# An antibody against a helix and strands of a DUF6883 protein

Let's begin with a tyrosine. It stands on a helix of our target, a DUF6883 domain-containing protein, with a second tyrosine one turn away and arginine-bearing strands alongside. Our binder is an antibody Fv. Nobody has measured binding here: every structure and outcome is a computed prediction.

The target: MKLPNGDKAIVDLAKLLDYCLNPQHPRGRNKARVFASIGIQRAEAEYLRYALLVAAREGEAEPGGATAYGQRYTIDFGLARPSRTVRIRSSWIVRNGEELPRLTSCYVL

The starting antibody: VH: QVQLQQSGPELVRPGASVKISCKASGYTLKFYSVNWVKQRPGQGLEWIGWILAYFDSIKYNEKFKGKATLTVDKSSSTAFMQLSSLTSEDSAVYFCATELLAGMRYWGQGTTVTVSS VL: DIVMTQAAFSNPVTLGTSASISCRSSKSLVNSDGDNELYWYLQRPGQSPQLLIYRASNRLSGVPDRFSGSGSGTDFALRISRVEAEDVGVYYCGQDLETPYTFGTGTKLELK

Folding the sequences together gives this model.
Amino acid sequence: MKLPNGDKAIVDLAKLLDYCLNPQHPRGRNKARVFASIGIQRAEAEYLRYALLVAAREGEAEPGGATAYGQRYTIDFGLARPSRTVRIRSSWIVRNGEELPRLTSCYVL
Amino acid sequence: QVQLQQSGPELVRPGASVKISCKASGYTLKFYSVNWVKQRPGQGLEWIGWILAYFDSIKYNEKFKGKATLTVDKSSSTAFMQLSSLTSEDSAVYFCATELLAGMRYWGQGTTVTVSS
Amino acid sequence: DIVMTQAAFSNPVTLGTSASISCRSSKSLVNSDGDNELYWYLQRPGQSPQLLIYRASNRLSGVPDRFSGSGSGTDFALRISRVEAEDVGVYYCGQDLETPYTFGTGTKLELK
């Protein structure tokens, strides 16, 4: 399915810089290490953000369970790299009382 | 909405060169590979190569090395394929296609090249 | 190079019945993540190819649910339930596991 309101999805750059691509983050550092192994570090945050926005708009979403905080979705997509396409899993939420999906996390599969 | 718009049909003489354009809209072209595919009349699909401009990376099918040259003008969001030393075997429809997210998801309308003796 | 094999024609079908199109690869299309890098395209007369199914079994949004992909490794099939007139065309399987990317020779879907 398409992500609801995916053309208006929210990808907070701070989420990428401080969590997904932060090698010192307690819960995100393993994600950051794997991203770094394919050449995606903090300097590439805008590139990754753009790819996530395209995935939200054009990608195929799998709905997850509703939580106390909202409806969750997962989008797996290919990120083109010179040697191979790398699969990324992105996680999204539409919070209760809101309409727009927000990125919660992403990592290399 | 993602769209790939190709240049119009070409009628060319043997030994000449031709340059086909593929203009992208609805996304940032340099971040995604642009594939080129050949289809001769009544024949199947044959992959020529791809270009990933953000990383200055190009791959060619060995069969098309020396025949095809792939480039991108990032400022105009346009990919190009030049075919050199044309022969009748180069008469075909040529497609550009992008691997946006998974597979060759978006395709141009095709450009017919006719090499007449 | 990975060779993709398809029959040139499907069995002719009556509108509203099912069709099945087979594709076989010369090498397993399973990548290191366990996904099959096999893609199904439809080319209607006079049109560009259109992606229908990605990674063997995943239908793109906007593609009717009467299309389904199956198979793994080297043997794959595209099934079309309730065939409609708009489904007429040539179906290609393609792989992008490794370069050069390759396509099957195409299977023409015909109506009785």

Our tyrosine is Tyr50, and its neighbour is Tyr47. Target residues have no prefix, while H: and L: mark the heavy and light chains, each numbered sequentially. Every design is built on, and compared with, the best so far, which we call the reference.

## The heavy-chain loops at the two tyrosines

We first combine H:L52Y and H:Y54D in CDR-H2, and the design ranks lower. In the reference, H:Leu52 rests against Ala80 and Arg81, and H:Tyr54 against Tyr47. The variant cannot be placed reliably, so crowding at one position and the loss of a ring at the other are only possible explanations.

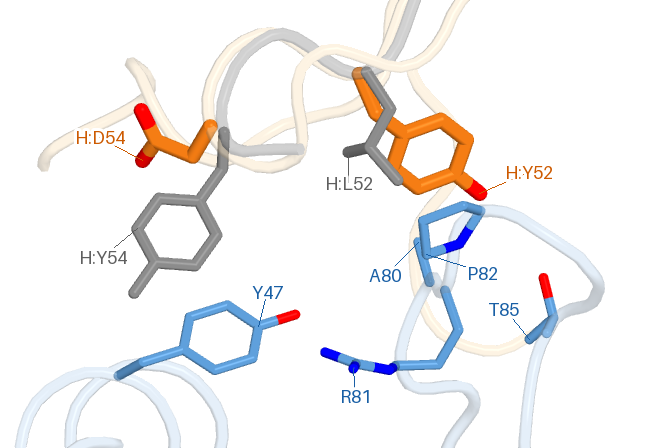
H:L52Y and H:Y54D are laid onto the reference pose beside Tyr47, Ala80, Arg81 and Pro82, with old side chains gray, new ones orange and target residues blue. Only one of the repeated predictions is pictured each time, with dashes for its possible hydrogen bonds; some don't hold up in repeat predictions, and the text doesn't count them.

H:T28P, in CDR-H1, is predicted to diminish binding. The threonine hydrogen-bonds to Tyr50 through both backbone and side chain. Proline has neither a hydroxyl nor a backbone NH, which may be the cost, though the new pose is uncertain.

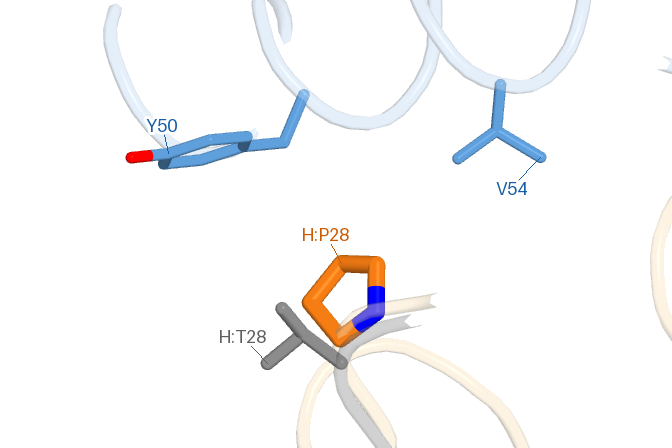
H:T28P is shown with Tyr50 and Val54.

## Around Glu58 and along the strands

With H:R105T and H:Y106F in CDR-H3, predicted affinity is lower. Both original residues hold Glu58, the arginine by a salt bridge and the tyrosine by a hydrogen bond. No dependable pose emerges, but the mutations remove the charge and the hydroxyl suited to that carboxylate.

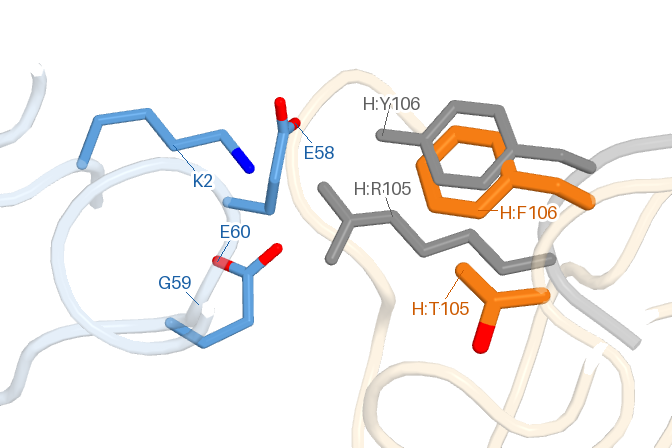
H:R105T and H:Y106F appear with Lys2, Glu58 and Glu60.

Pairing H:A102P in CDR-H3 with L:D33N in CDR-L1 gives a design that ranks lower. The alanine has no steady contact, and the aspartate only grazes Arg87 and Leu109. With the variant's placement unresolved, the contacts don't explain this result.

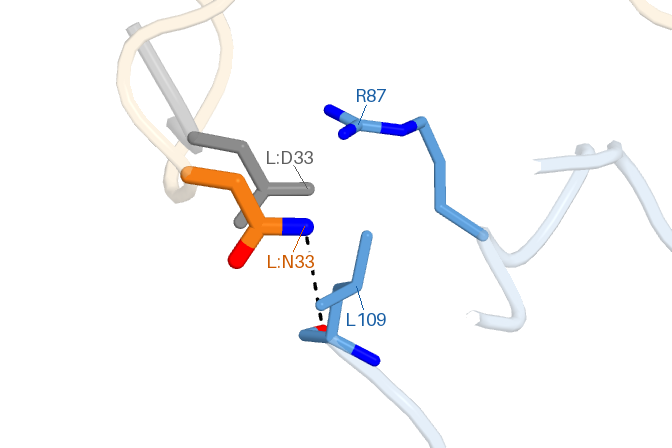
L:D33N is shown near Arg87 and Leu109.

Next, H:F55P is predicted to diminish binding. This CDR-H2 phenylalanine spans Tyr47, Arg81 and Pro82. Proline probably cannot reach across that surface and may distort the loop, although we have no trustworthy pose to check.

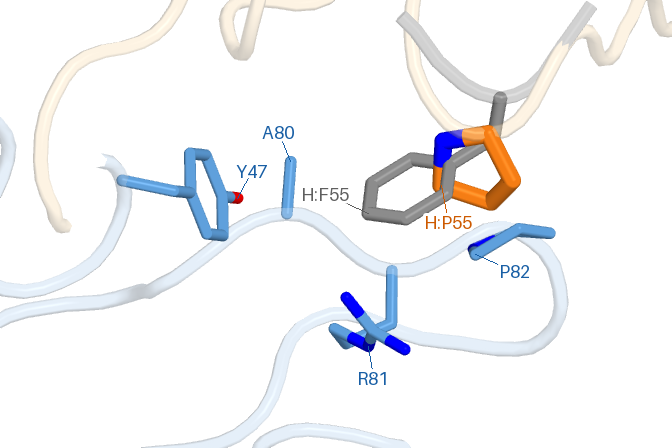
H:F55P is laid onto the reference pose beside Tyr47, Arg81 and Pro82.

H:L100F together with L:L60I ranks lower. The CDR-H3 leucine lies against Val54 and Glu58, and the CDR-L2 leucine against Glu60. Both replacements stay hydrophobic, so shape may matter, but the pose is unsettled and we cannot separate their effects.

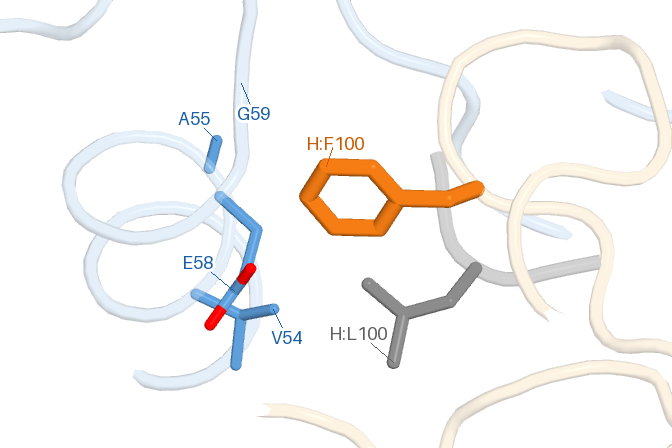
H:L100F appears with Val54, Ala55 and Glu58.

What about H:R105Y alone? Predicted affinity is lower, again without a reliable pose. Tyrosine removes a positive charge near Lys2, but it also gives up the salt bridge to Glu58. Both designs that replace this arginine fit the idea that the attraction outweighs the repulsion.

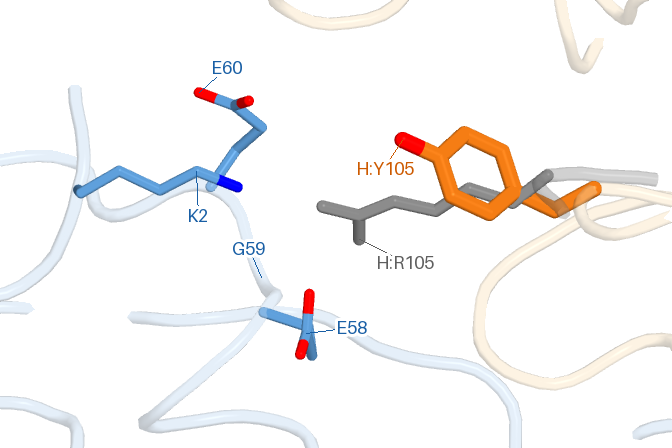
H:R105Y is shown with Lys2, Glu58 and Glu60.

## CDR-H2 and CDR-H1, from the helix to Pro82

H:K59S, in CDR-H2, ranks lower. The lysine makes no lasting contact with the target and the variant's position is uncertain, so the interface offers no explanation.

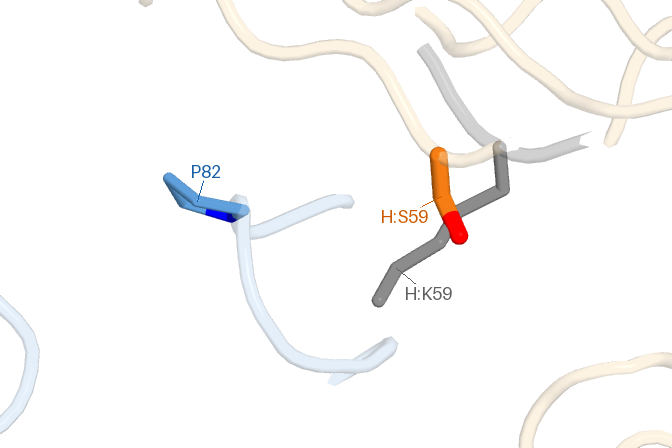
H:K59S is shown near Pro82.

Now take H:L52Q, H:Y54F and L:L60A together. This design ranks far higher and becomes the reference. H:Gln52 leaves Ala80 and Arg81 and just brushes Tyr47. H:Phe54 keeps the contact with Tyr47 and adds Glu44, while L:Ala60 lets go of Glu60.

The whole antibody also shifts. H:Phe31 reaches Glu46, H:Glu99 meets Ala80, and H:Leu100 meets Tyr47, while the hydrogen bonds from H:Gly26 to Arg57 and from H:Thr28 to Tyr50 disappear. A better seat around Tyr47 plausibly explains the gain, but no single mutation can claim it.

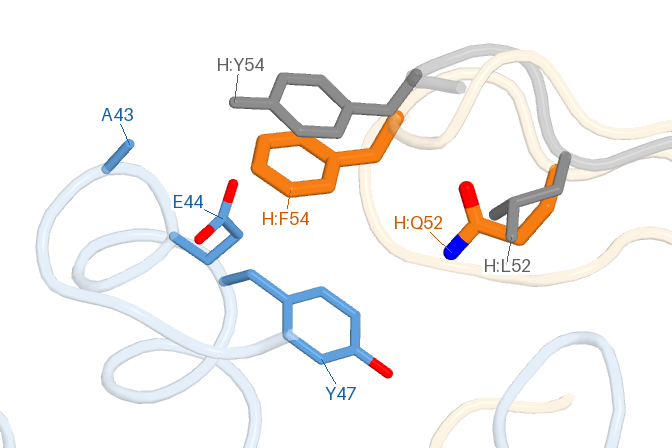
H:Y54F and H:L52Q appear with Ala43, Glu44 and Tyr47, the old binder laid onto the new pose.

Adding H:T28P and H:S33Y in CDR-H1 is predicted to boost binding, and both carry forward. Where serine has no steady contact, H:Tyr33 lies across Ala80, Arg81 and Pro82. H:Pro28 leans on Tyr50 as the threonine does, and H:Tyr32 gains a hydrogen bond to Tyr50.

Remember that this same proline ranks lower in the starting antibody. In the shifted pose, the threonine's hydrogen bonds are already gone, so there may be less to lose. The new ring could also be covering a cost of the proline.

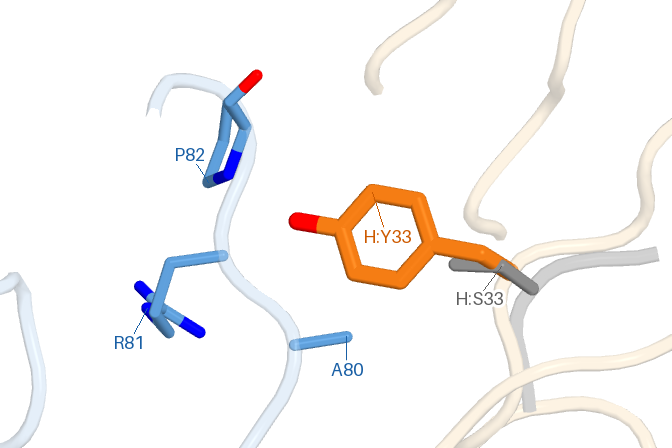
H:S33Y is shown with Ala80, Arg81 and Pro82.

With H:F31I and H:Y106D, predicted affinity is lower. H:Phe31 covers Glu46, Tyr47 and Tyr50, whereas isoleucine keeps only Tyr50. H:Asp106 loses the tyrosine's hydrogen bond to Glu58, and H:Tyr32 comes away from Tyr50. New contacts from H:Tyr27 to the helix and a salt bridge from H:Arg105 to Glu58 apparently don't compensate.

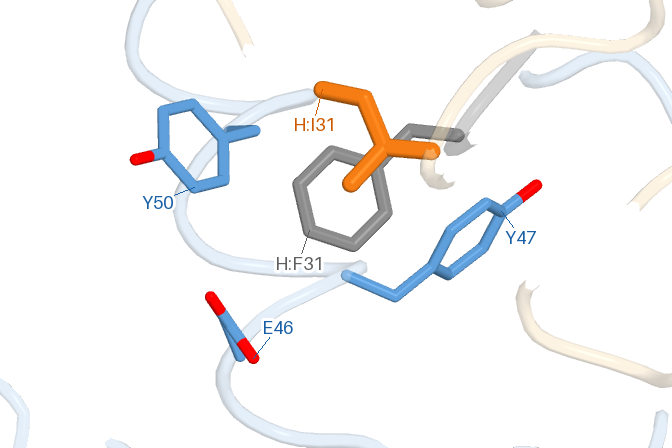
H:F31I appears with Glu46, Tyr47 and Tyr50.

## The strands, from Gly78 to Arg87

The single CDR-H3 mutation H:E99Q ranks higher and gives us a new reference. Glutamine sits against Ala80 just as glutamate does, so the likely benefit is removing a charge from a nonpolar contact. Around it, H:Leu101 reaches Leu79, H:Arg105 regains its salt bridge to Glu58, and L:Asp33 hydrogen-bonds to the backbone of Arg87. Some packing by H:Ala102 and L:Asp35 is lost.

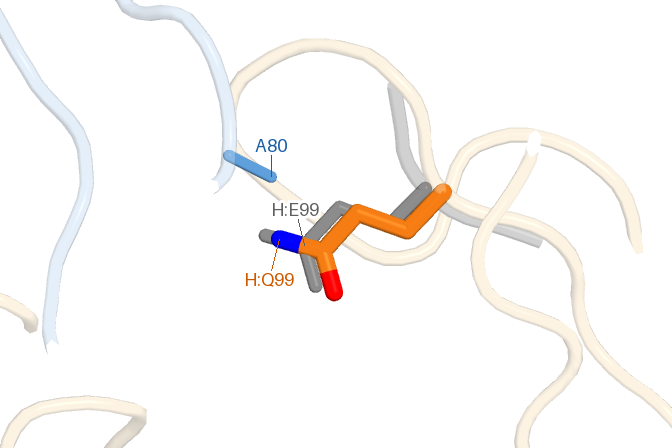
H:E99Q is shown beside Ala80.

Together, H:F55A, H:A102N and L:E37T are predicted to diminish binding sharply. Removing the H:Phe55 ring gives up Glu44, Tyr47 and Arg81. H:Ala102 shares a backbone hydrogen bond with Gly78, which the asparagine scarcely reaches. In CDR-L1, L:Glu37 hydrogen-bonds to the side chain and backbone of Thr85, and the shorter threonine does neither. Any of these losses could contribute.

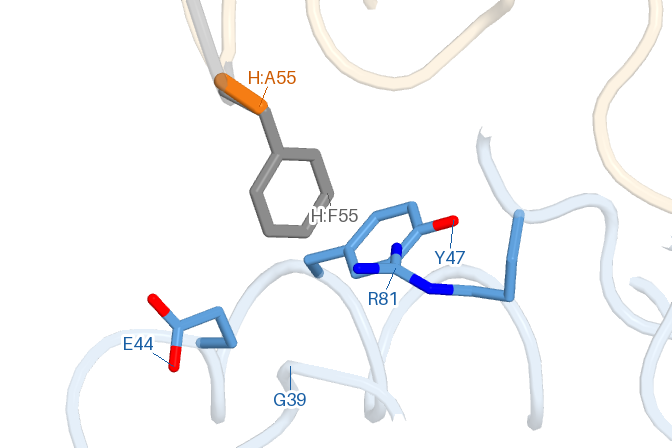
H:F55A appears with Glu44, Tyr47 and Arg81.

On the light chain, L:D35E, L:R55D and L:Y101F leave predicted affinity about the same, so the reference stays. L:Asp55 removes a positive charge close to Arg87, but L:Glu35 touches Arg87 without the aspartate's salt bridge, and L:Asp33 loses its hydrogen bond there. L:Phe101 gives up only a faint contact with Pro82. Gains and losses may cancel.

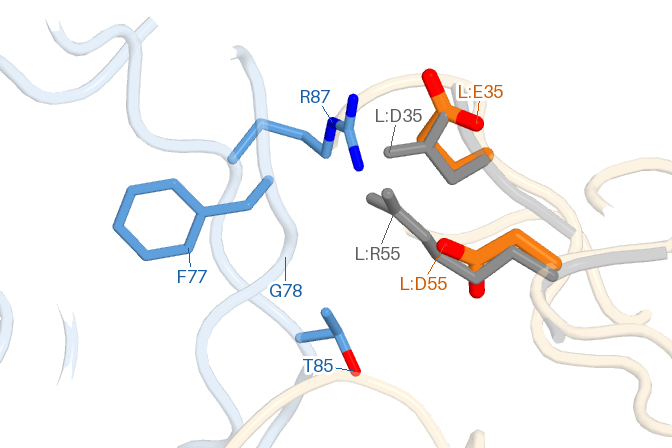
L:R55D and L:D35E are shown with Phe77, Gly78, Thr85 and Arg87.

Back in CDR-H1, the design with H:Y32F and H:Y33P ranks far lower. H:Phe32 still meets Tyr50 and adds Ala51, but the hydrogen bond goes with the hydroxyl. H:Pro33 loses Arg81 and only skims Ala80. The disturbance seems to spread into CDR-H3, where H:Gln99 leaves Ala80 and H:Leu100 leaves both target tyrosines.

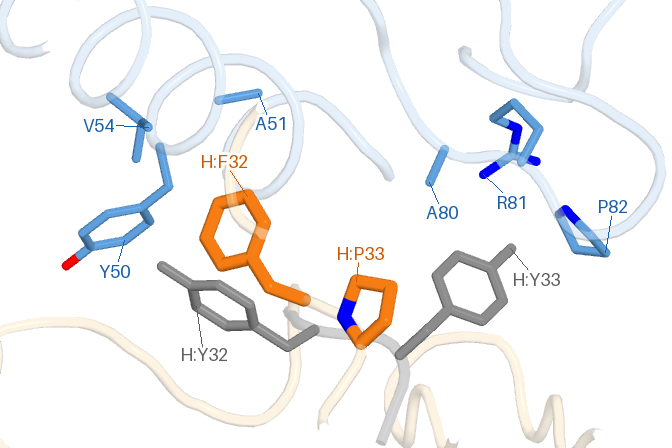
H:Y32F and H:Y33P appear with Tyr50, Ala51, Ala80 and Arg81.

## The whole interface

Our best design is the reference established by H:E99Q, which also carries H:T28P, H:S33Y, H:L52Q, H:Y54F and L:L60A. It ranks far higher than the start, and its interface is predicted with confidence.

Its sequence: VH: QVQLQQSGPELVRPGASVKISCKASGYPLKFYYVNWVKQRPGQGLEWIGWIQAFFDSIKYNEKFKGKATLTVDKSSSTAFMQLSSLTSEDSAVYFCATQLLAGMRYWGQGTTVTVSS VL: DIVMTQAAFSNPVTLGTSASISCRSSKSLVNSDGDNELYWYLQRPGQSPQLLIYRASNRASGVPDRFSGSGSGTDFALRISRVEAEDVGVYYCGQDLETPYTFGTGTKLELK

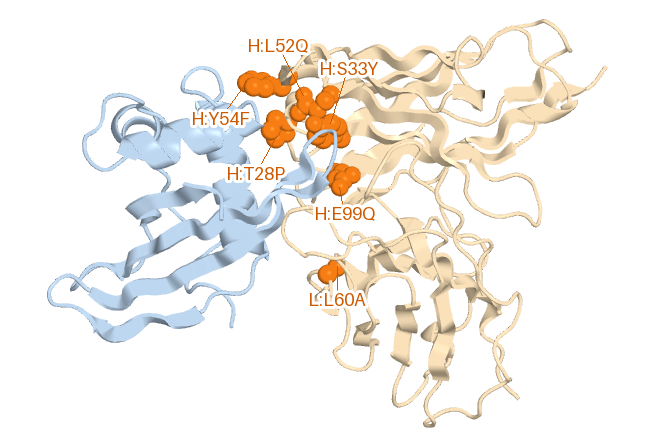
The final complex shows the target in pale blue and the binder in pale orange, with side chains that differ from the start as orange spheres.

So what does this target want? The predictions favor aromatic rings around Tyr47 and Tyr50, supplied by H:Phe31, H:Tyr32, H:Phe54 and H:Phe55, with H:Tyr33 over Ala80 and Arg81. In CDR-H3, they favor a neutral H:Gln99 and the hydrophobic H:Leu100 and H:Leu101 between helix and strand, with the loop's backbone bonded to Gly78 and Ala80.

At the edges, they favor polar partners: H:Arg105 and H:Tyr106 for Glu58, L:Asp33 and L:Asp35 for Arg84 and Arg87, and the long L:Glu37 for Thr85.

They argue against trading the central rings for small residues or proline, keeping a charge against Ala80, or removing the partners of Glu58. Many of these preferences come from combined mutations, and as H:Pro28 suggests, a substitution is worth judging again once the pose moves.